Designing a nanobody against a KTSC domain-containing protein

The nanobody covered a surface of helix and loop, with one strand at its edge, on a KTSC domain-containing protein from Bacillaceae. This patch mixed exposed rings with charged side chains and accessible backbone. All structures and binding effects described here came from computation, and none was measured.

Target sequence: MTNRSDHVAGATINSVSYDEKTYTLYVKFDNNVTHIFHDIPSHIYVALSSQTVDDREQYYEEKLKGQFRSQIIDPNS

Starting nanobody sequence: QVQLVESGGALVQPGGSLRLSCAASGFISSDDYLRWYRQAPGKEREWVAGMNARIGSTSYEDSVKGRFTISRDDARNTVYLQMNSLKPEDTAVYYCNVFSFLDYWGQGTQVTVSS

Predicted complex (target, then binder):
Amino acid sequence: MTNRSDHVAGATINSVSYDEKTYTLYVKFDNNVTHIFHDIPSHIYVALSSQTVDDREQYYEEKLKGQFRSQIIDPNS
Amino acid sequence: QVQLVESGGALVQPGGSLRLSCAASGFISSDDYLRWYRQAPGKEREWVAGMNARIGSTSYEDSVKGRFTISRDDARNTVYLQMNSLKPEDTAVYYCNVFSFLDYWGQGTQVTVSS
Repeated sequence: MTNRSDHVAGATINSVSYDEKTYTLYVKFDNNVTHIFHDIPSHIYVALSSQTVDDREQYYEEKLKGQFRSQIIDPNS
Repeated sequence: QVQLVESGGALVQPGGSLRLSCAASGFISSDDYLRWYRQAPGKEREWVAGMNARIGSTSYEDSVKGRFTISRDDARNTVYLQMNSLKPEDTAVYYCNVFSFLDYWGQGTQVTVSS
């Protein structure tokens, strides 16, 4: 599904994937909920998948959540 | 490195229109994301609209969809927010933002919607 795939260790983020053709970022959490973000520039994926940020969940809250067009996929809903 | 100056904020009546401008000095990369935020008194700053600089696609917070339009003039290195059908709840300081590897912010421009 992605040109680059990475698993993010931590309390809430399980993995991050990015589709460079569609500019779509997928953030999967430990509870299997996936947040899909649209129109994402690649530097955001690079930041989340690299060691350039100290706290990936804080980056997500400060830079992504509620600040891009997005949707939530909850397998239990 | 990138400096942003907003203008165009004004007092308008409900139902009116405004166009905000954000003049950028310095380079805006195709990998940047262009955004408008607003902050009403006593509230946290909230995202309003965004545009991917490479593909030109746009997105909007639900309460402004169909009323606000973000756009860009590359020749003038300027980002715009066209605001139509303005409501009292749109009253806020509006901020321009370029989300590059670093965040760049303008100083804000006041929009007041009141009869």

Residues are numbered sequentially along each chain, without an antibody numbering scheme. In the starting model, the binder's CDR1 lay against target Pro41, Ser42, His43 and Phe68, while CDR2 met Tyr23 and Asp39. CDR3 reached the helical residues His43, Ile44 and Lys63, along with Phe68, and framework Tyr37 and Trp47 met target Gln67. Each round introduced mutations into the best design so far, called the template, and was judged against it.

1. The binder was altered by I55T and T58M in CDR2, and its predicted grip on the target loosened. Binder Ile55 had packed against target Tyr23, while Thr58 only grazed Asp39. Threonine offers an aromatic ring less nonpolar surface than isoleucine does, but the variant could not be placed reliably, so neither mutation could be singled out. The starting design remained the template.

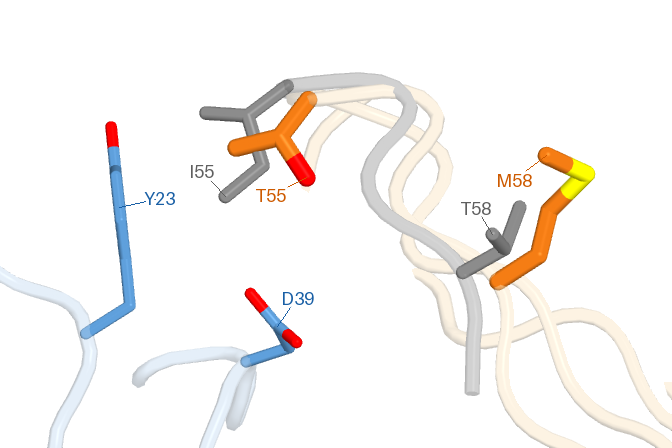
Close-up of I55T and T58M near target Tyr23 and Asp39, with old side chains in gray, new ones in orange and target residues in blue. In every panel, a dashed line is a polar contact in that particular model; some don't hold up in repeat predictions, and the text doesn't count them.

2. The predicted effect of D32A in CDR1 and N52F in CDR2 was stronger binding. Binder Asn52 had hydrogen-bonded to the backbone of target Asp39, whereas Phe52 spread across Tyr23, Asp39, Ile40 and Pro41. Asp32 had made no lasting contact, and Ala32 only brushed Pro41. Nearby, binder Asp31 gained packing on Pro41 and Ser42, and Ile55 on Asp39. The broad phenyl ring plausibly repaid the lost hydrogen bond, although the mutations were not tested apart. Both entered the template.

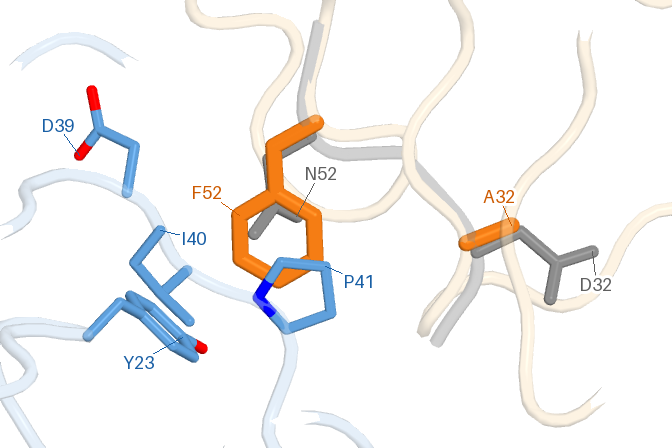
N52F and D32A with target Tyr23, Asp39, Ile40 and Pro41.

3. According to the prediction, the F99L variant bound far worse than the template. In CDR3, Phe99 had packed against target His43, Ile44, Lys63 and Phe68. Leucine preserved the backbone hydrogen bond to His43, but its packing shrank to Ile44, and new contacts between binder Asp31 and His43 did not compensate. Hydrophobicity alone seemed insufficient in a site suited to the reach and flat face of a ring. Phe99 stayed.

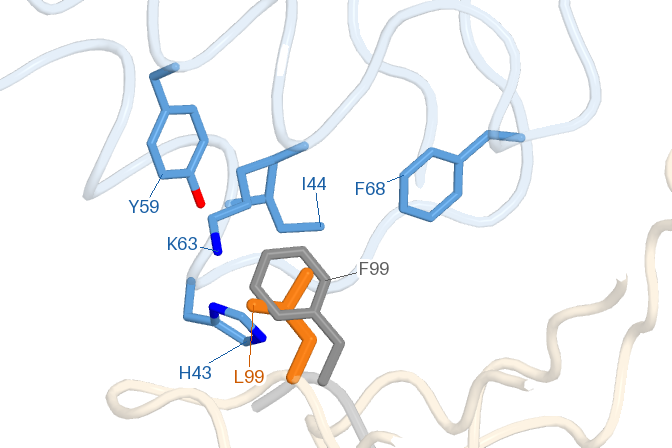
F99L among target His43, Ile44, Tyr59, Lys63 and Phe68.

4. With R35L in CDR1 and F52M in CDR2, computed affinity sank far below that of the template. Binder Arg35 had lain at the fringe of target Lys63, Gln67 and Phe68, while Phe52 covered the patch from Tyr23 to Pro41. Flexible methionine may have been a poor substitute for the ring, but there was no trustworthy complex from which to apportion the loss. Neither mutation was kept.

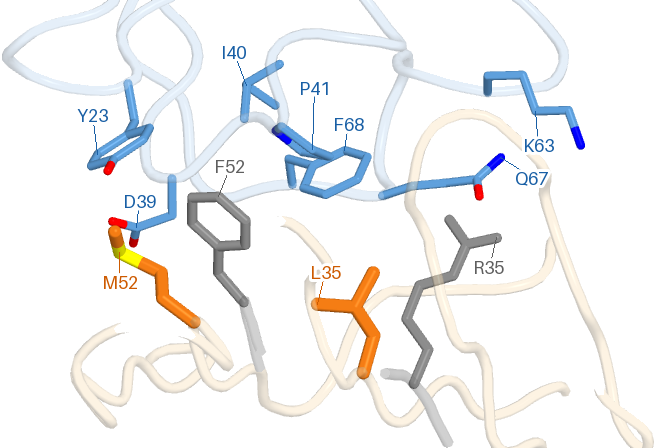
F52M and R35L with target Tyr23, Asp39, Pro41, Lys63, Gln67 and Phe68.

5. With D31H in CDR1 and S100N in CDR3, predicted binding went sharply down. Binder Asp31 had hydrogen-bonded to target Ser42 and to the backbone of Ser42 and His43, at the start of a helix, where exposed amides typically welcome a short acceptor. His31 barely reached these residues. Asn100 also lost the backbone hydrogen bond that Ser100 had made to His43, although binder Phe101 gained packing there. Either loss could have mattered, and the template was unchanged.

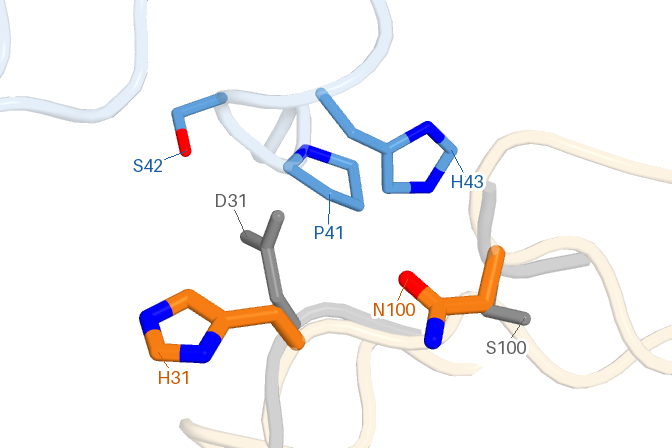
D31H and S100N beside target Pro41, Ser42 and His43.

6. The binder was altered by D31N alone, and its modelled grip stayed about as it was. Asn31 still packed on target Pro41 and hydrogen-bonded to Ser42 and its backbone, while giving up the packing on Ser42 and the bond to the His43 backbone. A short polar side chain therefore seemed more important here than negative charge. With nothing gained, Asp31 was retained.

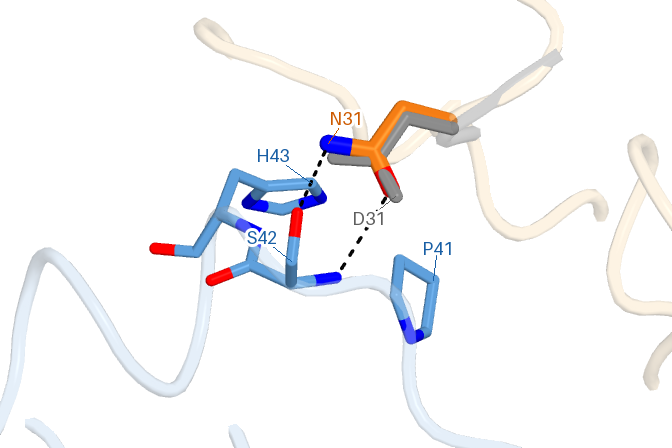
D31N beside target Pro41, Ser42 and His43.

7. The expected effect of S59N in CDR2 was much stronger binding. Serine had scarcely reached target Arg69, but the longer asparagine hydrogen-bonded to the backbone of Gln67 and Arg69 and packed on Gln67 and Phe68. An amide can both donate and accept, which suits an exposed loop backbone. Binder Tyr33 and Arg35 also gained hydrogen bonds to Gln67. This network apparently outweighed the approach of Arg35 to the like-charged target Lys63, and the lost packing of binder Tyr37 on Gln67 and Phe99 on Phe68. Asn59 joined the template.

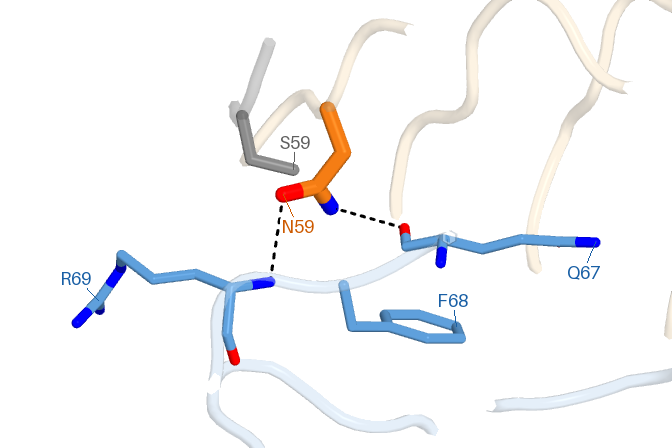
S59N against target Gln67, Phe68 and Arg69.

8. According to the prediction, the F52H variant bound far worse than the template. Histidine held on to target Pro41 but lost the packing on Tyr23, Asp39 and Ile40, and a new hydrogen bond from binder Arg54 to Tyr23 did not rescue it. A smaller, more polar ring apparently could not cover this patch. The template kept Phe52.

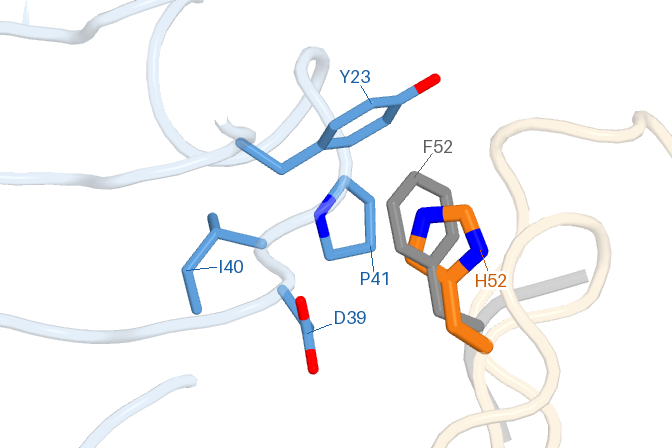
F52H with target Tyr23, Asp39, Ile40 and Pro41.

9. The F101M variant's predicted affinity stayed about level with that of the template. In CDR3, Phe101 had packed on target His43, which methionine touched only lightly. That contact seemed to contribute little in this design, but the mutation offered no advantage and was left out.

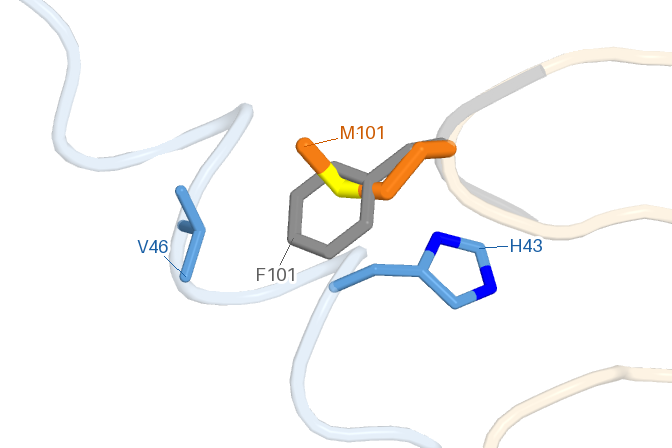
F101M near target His43 and Val46.

10. With I55F and N59S in CDR2, computed binding fell steeply. Binder Phe55 packed on target Tyr23 but lost isoleucine's contact with Asp39. Ser59 no longer bonded to the backbone of Gln67 and Arg69, and binder Tyr33 lost its bond to Gln67 as well. Reversing the mutation of round 7 was probably costly in itself, leaving the share of Phe55 uncertain. Both were discarded.

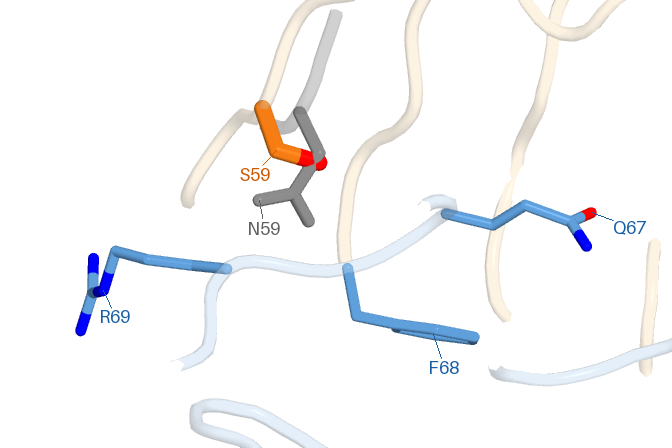
N59S against target Gln67, Phe68 and Arg69.

11. The binder was altered by D31P, and its predicted grip loosened greatly. No dependable binding geometry emerged. Proline has no polar side chain to reproduce aspartate's hydrogen bonds around target Ser42, and it may also have distorted CDR1. Asp31 stayed.

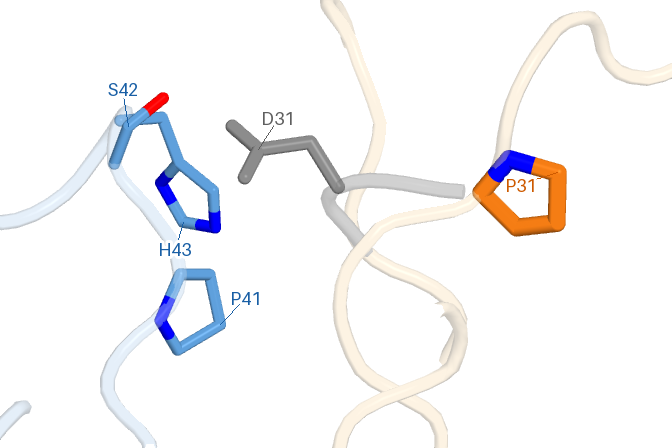
D31P laid onto the earlier design's pose, beside target Pro41, Ser42 and His43.

12. The modelled effect of D31E in CDR1 and D103Y in CDR3 was much weaker binding. Glu31 kept a hydrogen bond to target Ser42 but lost the backbone bonds and packing, as though it were too long for the site. Tyr103 replaced the salt bridge to target Lys63 with simple packing. Binder Asn59 also lost its bond to the Arg69 backbone and its packing on Gln67. The damage could not be assigned to either mutation, and neither was adopted.

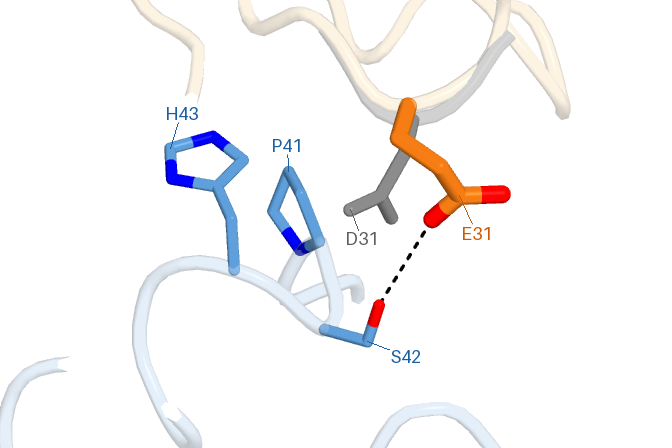
D31E beside target Pro41, Ser42 and His43.

13. According to the prediction, the S57R variant bound worse than the template. In CDR2, Ser57 had packed on target Asp39 and hydrogen-bonded to it. Arginine kept the packing and formed a salt bridge, but binder Asn59 lost its bond to the Gln67 backbone. The bulky side chain may have disturbed its neighbor, and an exposed salt bridge often returns little energy. Ser57 was retained.

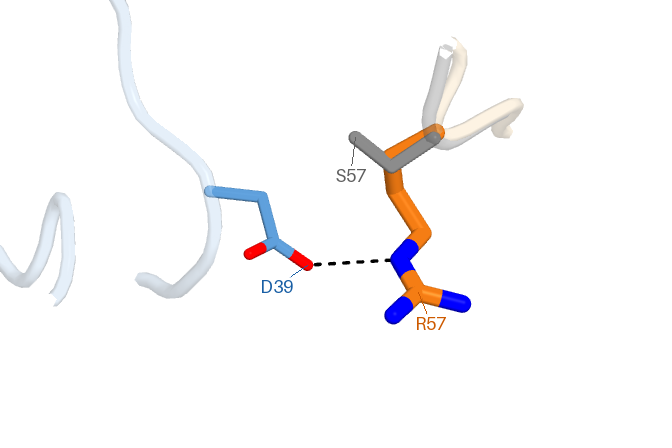
S57R beside target Asp39.

14. With F101L and D103P in CDR3, modelled affinity sank far below that of the template. Leu101 still packed on target His43, but Pro103 abandoned the salt bridge to Lys63. The binder shifted on the target, and its Asn59 lost the bond to the Arg69 backbone. Since position 101 had tolerated methionine, proline was the likelier cause, though it was not tested alone. The template stood.

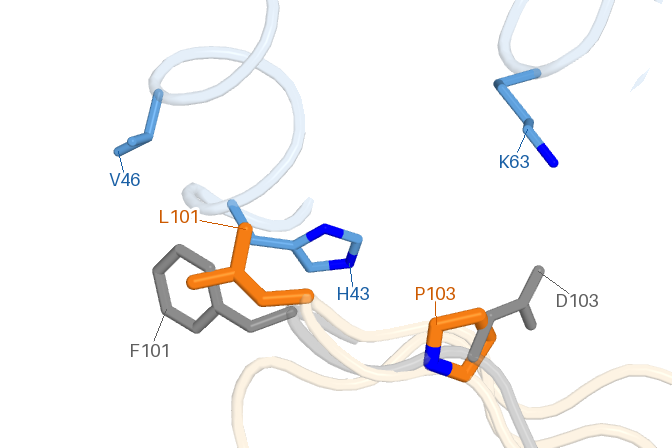
F101L and D103P with target His43, Val46 and Lys63.

15. With F52A and N59E in CDR2, predicted binding dropped heavily. Alanine removed the ring that had covered target Tyr23 and Asp39 through Pro41, while glutamate lacked the amide donor available to Asn59 at the Gln67 to Arg69 loop. Both were plausible liabilities, but the modelled complex was too uncertain to interpret. Neither was carried forward.

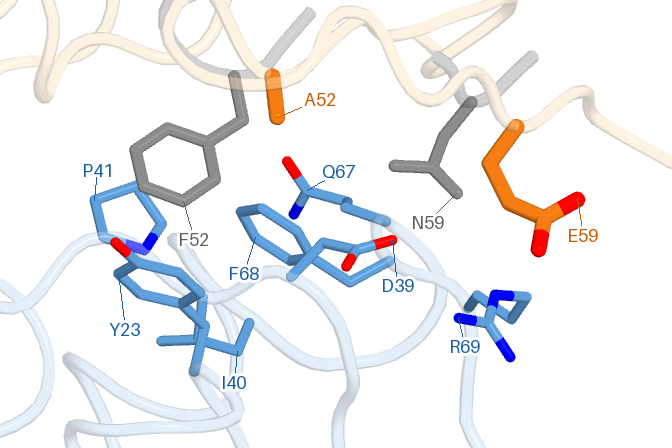
N59E and F52A with target Tyr23, Asp39, Pro41, Gln67, Phe68 and Arg69.

16. The binder was altered by I55L in CDR2 and S100Y in CDR3, and its predicted grip tightened. Leu55 packed on target Tyr23 and Asp39, as isoleucine had. Tyr100 packed on His43, which Ser100 by then only skimmed. Binder Phe99 also gained contact with target Tyr59, and Phe101 formed a backbone hydrogen bond to His43. The new contacts pointed toward a better seated CDR3, although neither mutation was isolated. Both entered the template.

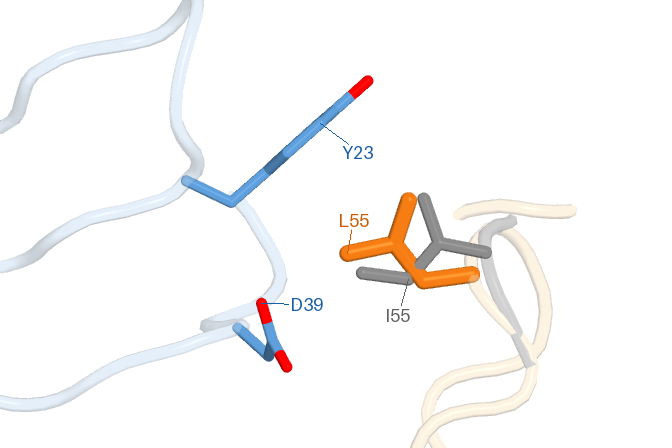
I55L against target Tyr23 and Asp39.

17. The predicted effect of L55Y was much weaker binding. Tyrosine packed on target Tyr23 but not on Asp39, and neighboring binder Ser57 lost its hydrogen bond to Asp39. Binder Arg54 gained a bond to Tyr23, to no avail. Phe55 had likewise lost Asp39, suggesting that a ring here pushed CDR2 away from that residue. Leu55 stayed.

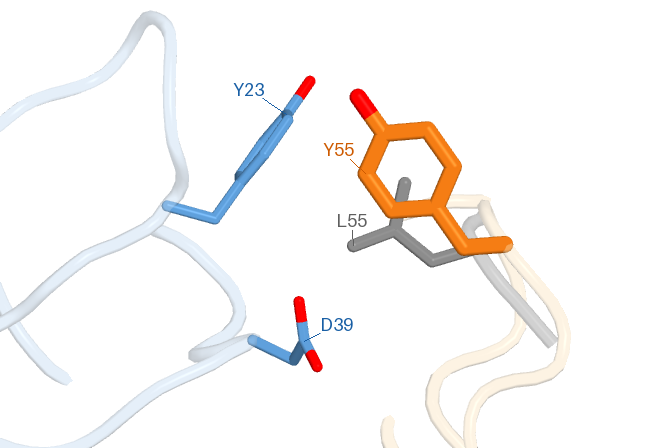
L55Y against target Tyr23 and Asp39.

The best design overall was the template from round 16, carrying D32A, N52F, I55L, S59N and S100Y. It had a confidently modelled interface and was predicted to bind far better than the starting nanobody.

Final sequence: QVQLVESGGALVQPGGSLRLSCAASGFISSDAYLRWYRQAPGKEREWVAGMFARLGSTNYEDSVKGRFTISRDDARNTVYLQMNSLKPEDTAVYYCNVFYFLDYWGQGTQVTVSS

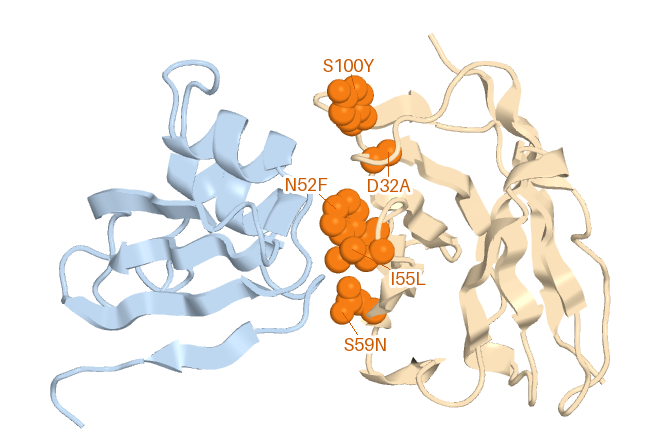
The final complex, with the target in pale blue, the binder in pale orange and the side chains that differ from the start as orange spheres.

Taken together, the predictions favored phenylalanine at binder position 52, over target Tyr23 and Asp39 through Pro41, and at position 99, against His43, Ile44, Tyr59 and Lys63. They favored short polar side chains where the target exposed its backbone: aspartate or asparagine at binder position 31 for Ser42, and asparagine at 59 for the Gln67 to Arg69 loop. Target Asp39 was best served by a branched aliphatic residue at binder position 55 and serine at 57. Tyr100 against target His43 and Asp103 opposite Lys63 also belonged to the favored design, though both were varied only alongside other mutations, while position 101 tolerated methionine. The changes to avoid, by these predictions, were smaller replacements for Phe52 or Phe99, proline and probably longer side chains at 31, a ring at 55, and arginine at 57, even with its salt bridge.